A nanobody against a Death-on-curing family protein

The starting design is a nanobody that sets its three CDR loops against a largely helical face of a Death-on-curing family protein from Hyphomicrobiales. All structures and outcomes here come from computed predictions, with no affinity measured.

Target: MRYVTLQEALHIHAVLFKVYGGAAGIHDRGLIAAALLRPQTGYYTDLMEEASALWESLAMNQGFVDGNKRVAFACIFLDLNGFELTAGEEETIKFICGRLESGSFTKDTLDAWLRANTAPS

Starting nanobody: DVQLVESGGGVVQPGGSLRLSCVASGYTLSYNSNGWYRQAPGKEREKVAHISIIGFTNYADSAKGRFTISRDESKNTVYLQMNSLRPEDTAAYYCRARKIFGPEPYWGQGTLVTVSS

Computed backbone of the complex, before any changes:
């Protein structure tokens, strides 16, 4: 399993800002570092569960200013490990918004969605 | 529109080397992940090499130590340096590009590599 480091996450954030725009700021590097360590605890069973934990942690701890970049970190973590998201951007945003509106944006619901929307690259 | 154009394929003797190139247009290679895949006759297409958005590289076991993926941002080009070529490396080689979001990878048309004595 190849994990994203803090330095890599900051670089990814800069690239995402260049490509997609949005708010460039970082609220708290410590919160980002904590989110990046969560998949590495040995608690999770496989890549999809680790990606879901990373995604949930980045979304909830608000280390980055722009929420759209949070799912991109899950995508890049999957990509580093030989997998890719099969859902398009529009479908992904619709899922995120739906889970946030219903109060069910949790590791378990993200895990189920990733398993249904991920394939080997 | 995104287009990927491969070049550099050819016929080479076992133990030889080739450098494949993939030039992109309508797509910035360095802001996305890229890969090289190959398909031999009668076989499924397989991943050979991958370079992530952050420059981290991965290789199939069959390619490790012999092949190197790299990119040149100024030329919007991805390379595959293939050394110590073997007959089993004979295949059509395809460049693949993928955006962070999206269900659809982009593929080049392929370049043929033949390794024979």
């Amino acid at each position: 399993m190849r994990y994203v480091t803090l330095q890599e996450a900051l670089h990814i954030h800069a690239v995402l800002f260049k490509v997609y725009g949005g708010a460039a700021g970082i609220h708290d590097r410590g919160l980002i570092a904590a989110a990046l360590l969560r998949p590495q605890t040995g608690y999770y069973t496989d890549l999809m569960e680790e990606a879901s934990a990373l995604w949930e942690s980045l979304a909830m701890n608000q280390g980055f200013v722009d929420g759209n970049k949070r799912v991109a970190f899950a995508c890049i973590f999957l990509d580093l490990n030989g997998f890719e998201l099969t859902a398009g951007e529009e479908e992904t945003i619709k899922f995120i918004c739906g889970r946030l509106e219903s109060g069910s944006f949790t590791k378990d619901t993200l895990d189920a969605w990733l398993r249904a929307n991920t394939a080997p690259s | 529109d995104v287009q990927l154009v491969e070049s550099g394929g050819g016929v080479v003797q076992p133990g030889g080397s080739l450098r494949l190139s993939c030039v992109a247009s309508g797509y910035t290679l360095s802001y996305n992940s890229n890969g090289w895949y190959r398909q031999a006759p009668g076989k499924e297409r397989e991943k050979v090499a991958h370079i992530s958005i952050i420059g981290f590289t991965n290789y199939a076991d069959s390619a490790k130590g012999r092949f190197t993926i790299s990119r040149d941002e100024s030329k919007n080009t991805v390379y595959l340096q293939m050394n110590s070529l073997r007959p089993e490396d004979t295949a059509a080689y395809y460049c693949r590009a993928r955006k962070i979001f999206g269900p659809e990878p982009y593929w080049g048309q392929g370049t043929l590599v033949t390794v024979s004595s």

Numbering is sequential along each chain, without an antibody scheme. In CDR1, Tyr31 lies on target Val15, Lys18 and Val19. CDR2 places Ile53, Ile54 and Phe56 on a hydrophobic patch around target Ile12, Val15, Ile76 and Leu80, while binder Ser33 and His50 hydrogen-bond to target Asp79. In CDR3, Arg96 and Arg98 form salt bridges with target Glu84, and Ile100 and Phe101 settle around target Ala72. Framework Tyr37 and Lys47 meet the target's terminal Ser121. Each candidate is made from the best design so far, called the reference, and compared with it.

The first candidate, I53H/I54L/F101Y, is predicted to bind far worse. His53 loses target Val15, Leu54 loses target His11, Tyr101 loses target Cys75, and the framework releases target Ser121. These losses suggest a poorer fit, though no single mutation can be blamed.

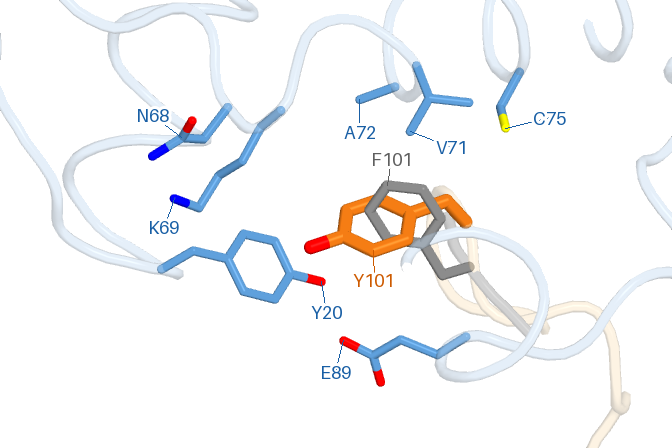
F101Y near target Val71, Ala72 and Glu89, with the old side chain gray, the new one orange and target residues blue. Here and below, any dashes link polar atoms that lie close in one sampled model; the text follows the consensus of the predictions, so the two can differ.

S52D/F101R/P103T ranks lower. Phe101 covers target Val71, Ala72, Cys75 and Glu89, of which arginine keeps only Ala72. Asp52 and Thr103 add packing, but probably too little to pay for that loss and for placing an acid near target Asp79.

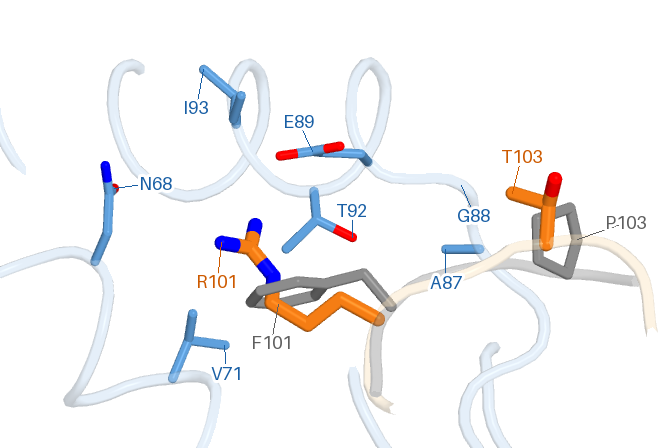
F101R/P103T with target Val71, Ala87, Gly88 and Glu89.

Y31F/S52E/F101Y is predicted to be strongly deleterious. Where Ser52 only grazes the target, Glu52 presses its negative charge close to target Asp79, a likely repulsion. Phe31 also loses target Lys18, and the framework again lets go of target Ser121.

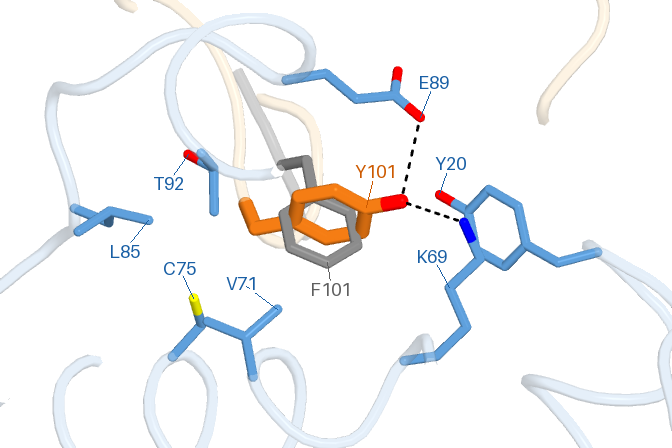
F101Y among target Tyr20, Val71 and Glu89.

With Y31D/I53N/F101Y, the design is inferior by the score. Asp31 gains a salt bridge to target Lys18 and Tyr101 packs broadly, yet Asn53 scarcely reaches target Val15 and Ile76, and Ile54 leaves target Ile12. Weaker CDR2 packing may outweigh the gains.

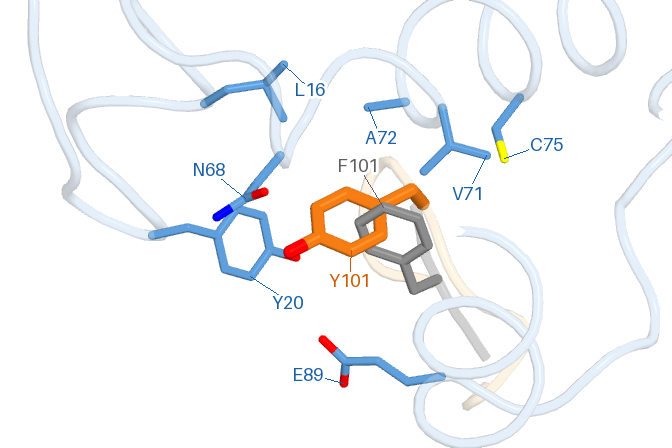
F101Y alongside target Leu16, Tyr20 and Cys75.

Y31K/R98K/F101M ranks about level with the reference, which stays. Lys31 keeps only target Val19, and Met101 rests on target Tyr20. Lys98 drops the salt bridge but preserves the hydrogen bond to the backbone of target Leu85, suggesting that this bridge is dispensable.

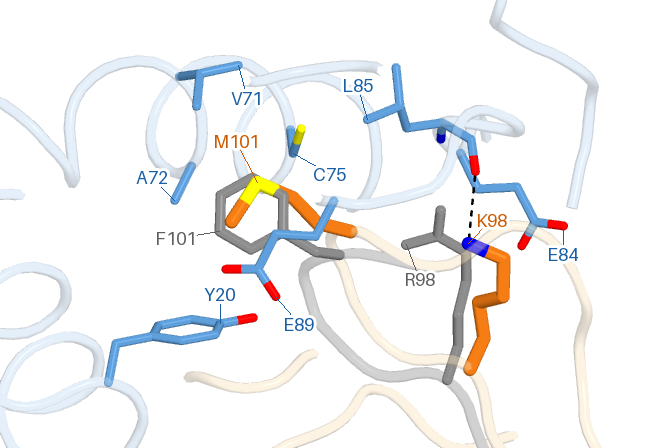
R98K/F101M with target Tyr20, Glu84 and Leu85.

S33M/S52K/F56K is predicted to destabilize the complex severely. No reliable binding geometry emerges, so there are no new contacts to read. Plausibly, long side chains crowd target Asp79, where Ser33 had its hydrogen bond, while Lys56 brings positive charge toward target Arg2.

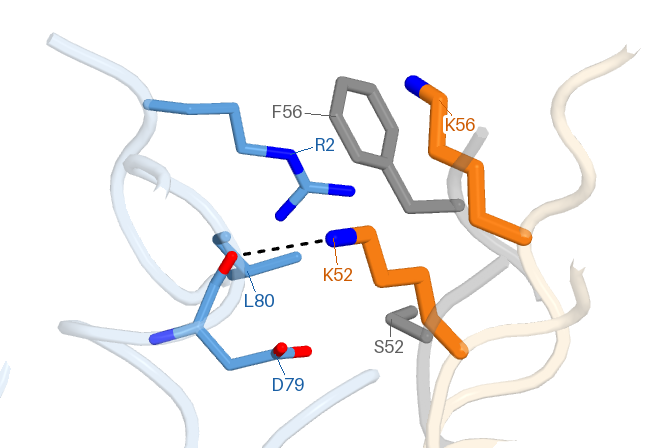
S52K/F56K with target Arg2, Asp79 and Leu80.

I54L/N58Y/I100V is predicted to bind worse. Leu54 again loses target His11, and Tyr58 finds no lasting partner, although Val100 adds target Leu16 and Ile76. Isoleucine's branching may matter at position 54, since leucine is similarly hydrophobic.

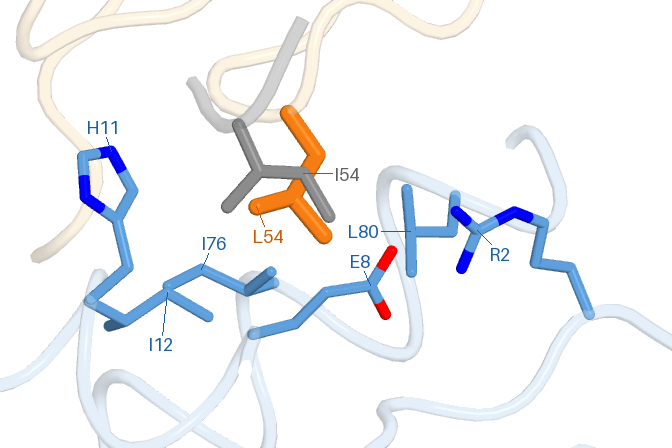
I54L with target Glu8, His11, Ile12 and Leu80.

F56V/F101M/P103A ranks higher and becomes the reference. Val56 keeps target Arg2 and Leu80 with less bulk. Flexible Met101 trades target Val71 and Cys75 for Tyr20, and Ala103, like the proline, only brushes the target loop around Ala87. These contacts do not clearly explain the gain.

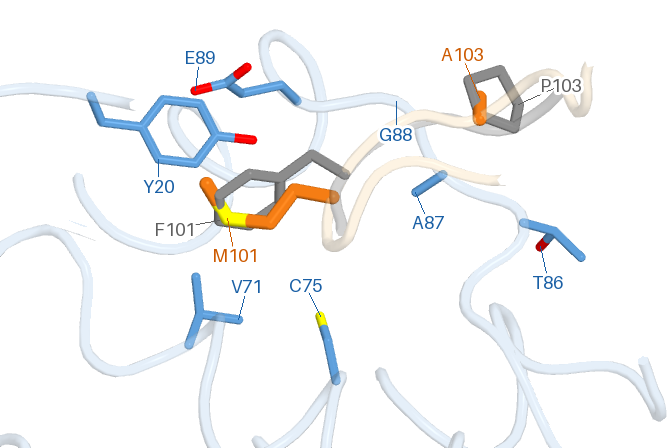
F101M/P103A near target Tyr20, Ala87 and Glu89.

On this background, I53H/R98Y/M101K ranks far lower, and the nanobody cannot be placed with confidence. Making the packing residues Ile53 and Met101 polar while removing a positive charge facing target Glu84 could weaken several regions at once.

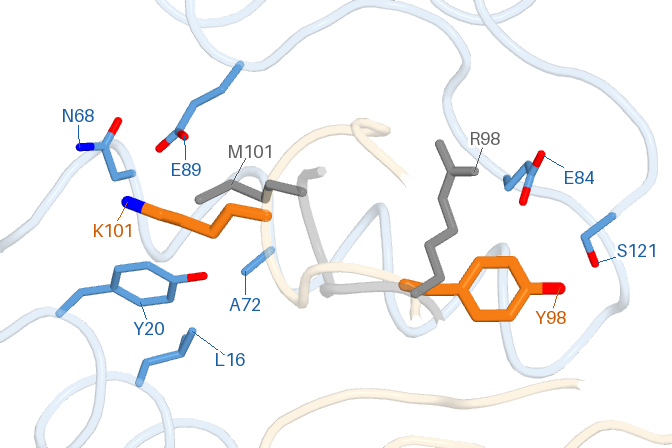
R98Y/M101K with target Tyr20, Ala72, Glu84 and Glu89.

S33P/S52A/R98K is predicted to be beneficial, and all three mutations are carried forward. Pro33 replaces the hydrogen bond to target Asp79 with packing, Ala52 stays barely in contact, and Lys98 holds target Glu84 and the Leu85 backbone without a salt bridge. Binder Ile100 shifts from target Ala72 to Cys75 and Asp79, and Ala103 settles on target Ala87. A closer fit may more than repay the lost polar bonds.

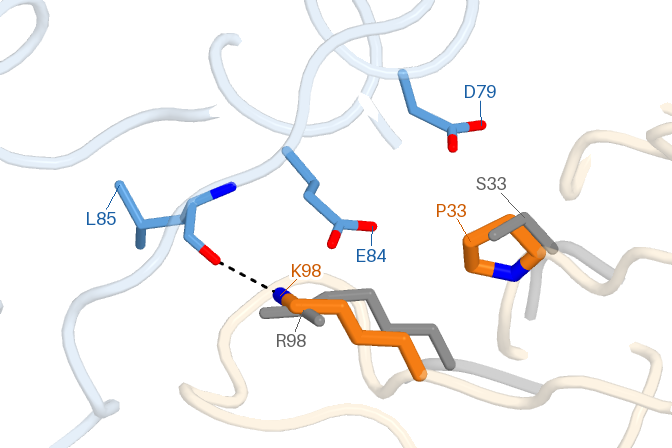
S33P/R98K beside target Asp79, Glu84 and Leu85.

N58Y/R96Y/A103F is greatly inferior by the score and yields no dependable model of the complex. It removes the remaining salt bridge to target Glu84 and introduces three aromatic rings; either the lost charge or the added bulk could be responsible.

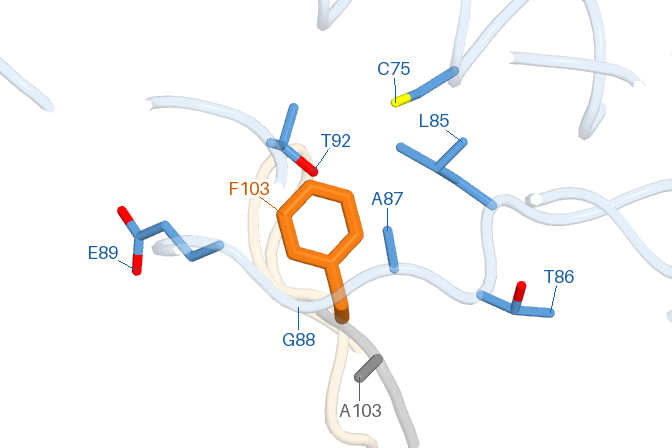
A103F with target Thr86, Ala87 and Gly88.

For V56Q/M101Y/G102N, predicted binding is worse. Gln56 adds hydrogen bonds to target Arg2 and the Leu80 backbone, Tyr101 adds one to the backbone of target Asn68, and Asn102 remains marginal. However, binder Tyr31, Ile54 and Ile100 lose target Lys18, His11 and Asp79, respectively. New hydrogen bonds must compete with water and may not compensate for that packing.

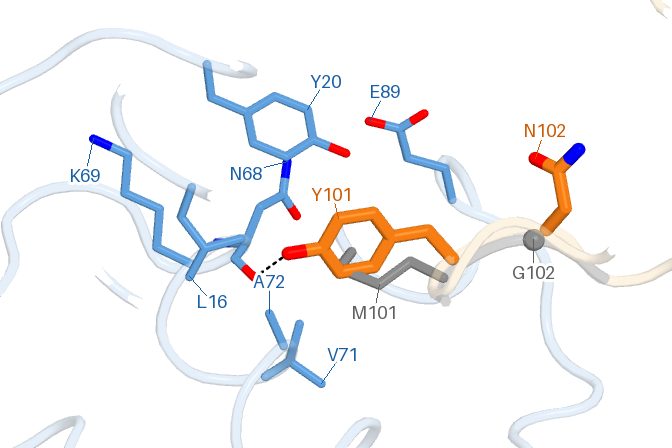
M101Y/G102N near target Tyr20, Asn68 and Glu89.

V56Y/M101I/A103P is predicted to be roughly neutral and is not kept. Tyr56 covers target Arg2 as well as Leu80, Ile101 retains target Ala72 and Glu89 without methionine's backbone hydrogen bond, and Pro103 moves to target Gly88. These sites seem to tolerate alternative packing.

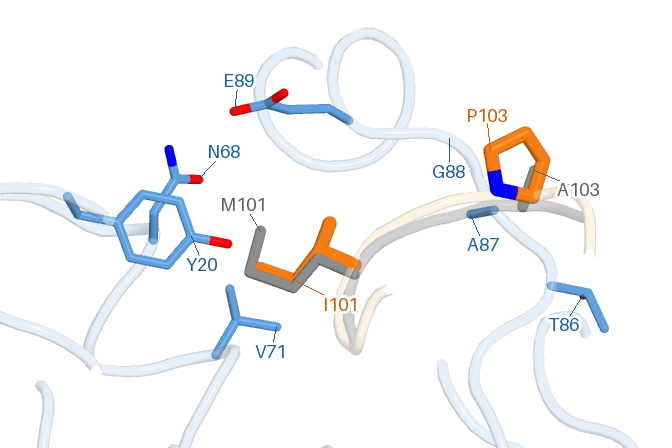
M101I/A103P with target Val71, Gly88 and Glu89.

A52L/V56A/K98R is predicted to bind much worse. Arg98 regains its salt bridge but loses the backbone of target Leu85, and Ala56 hardly reaches target Leu80. Leu52 presses on target Asp79 and Leu80 while Pro33 loses its contact there, which suggests crowding.

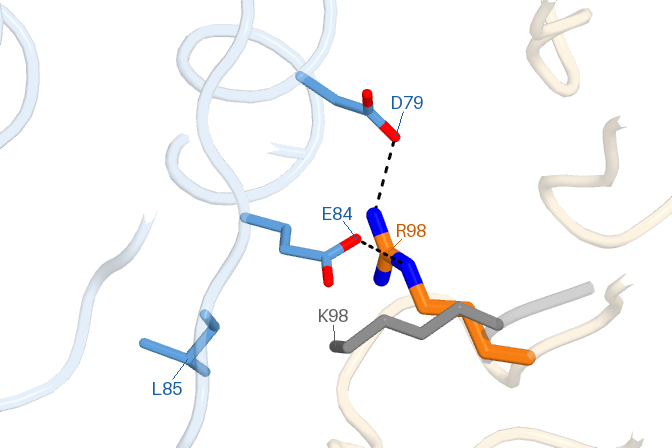
K98R with target Asp79, Glu84 and Leu85.

The combination I54H/V56K/R96H is predicted to destabilize the complex greatly, leaving its arrangement too uncertain to interpret. In the reference, Ile54 and Val56 both cover target Leu80, and Arg96 pairs with target Glu84. Polar replacements probably suit that hydrophobic patch poorly, and histidine, shorter than arginine and mostly uncharged, is unlikely to maintain the salt bridge.

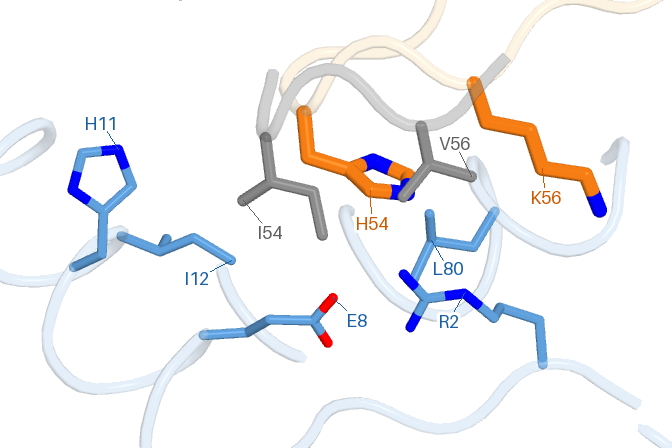
I54H/V56K with target Arg2, Glu8, His11, Ile12 and Leu80.

Y31R/A52T/A103V ranks lower. Arg31 keeps only target Val19, and Val103 loosens from target Ala87. Thr52 now leans on target Leu80 while Ile54 loses it, so even modest added bulk at position 52 may disturb its neighbors.

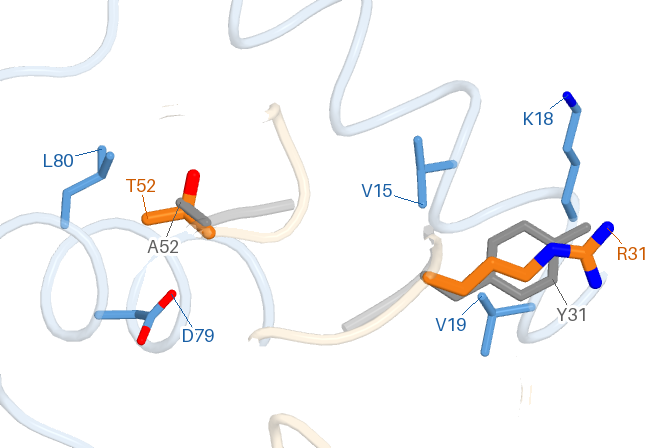
Y31R/A52T with target Val15, Lys18, Val19, Asp79 and Leu80.

The best design overall carries S33P/S52A/F56V/R98K/F101M/P103A. It ranks far higher than the starting nanobody, and its interface is predicted with moderate confidence. The mutations arrive in two groups of three, so none can be credited alone.

Final nanobody: DVQLVESGGGVVQPGGSLRLSCVASGYTLSYNPNGWYRQAPGKEREKVAHIAIIGVTNYADSAKGRFTISRDESKNTVYLQMNSLRPEDTAAYYCRAKKIMGAEPYWGQGTLVTVSS

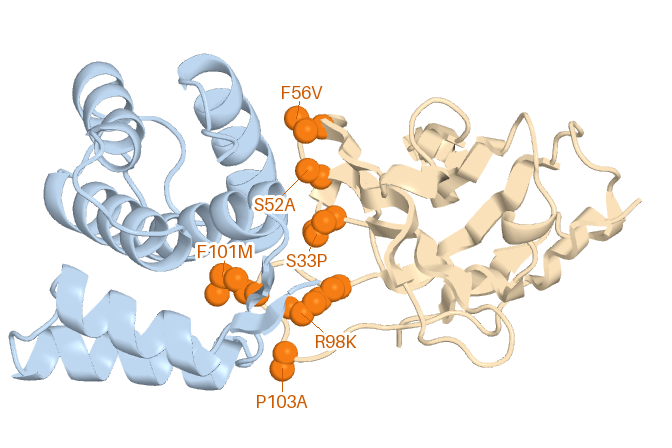
The final complex, with the target pale blue, the nanobody pale orange and the side chains that differ from the start as orange spheres.

The predictions favor a binder that covers this target's hydrophobic helical face without crowding target Asp79 and Leu80. Binder Tyr31, Ile53 and Ile54 supply much of that cover, supported by a residue at 56 large enough to reach target Leu80, such as valine or tyrosine. Beside target Asp79, the preferred arrangement is compact: proline at 33, alanine at 52 and a hydrogen bond from His50.

In CDR3, the favored pattern pairs Arg96 with target Glu84 and Lys98 with the backbone of target Leu85. Ile100 and methionine or isoleucine at 101 provide nonpolar packing along the target helix from Val71 to Asp79, and a small residue at 103 meets the target loop around Ala87. Framework Tyr37 and Lys47 hold target Ser121.

Lower-ranked candidates suggest what to avoid, although each mixes several mutations: charge or bulk at 52, polar replacements at 53 and 54, lysine at 56, loss of Arg96, and tyrosine or a positive charge at 101. An extra hydrogen bond or salt bridge is not predicted to help when established packing is lost along with it.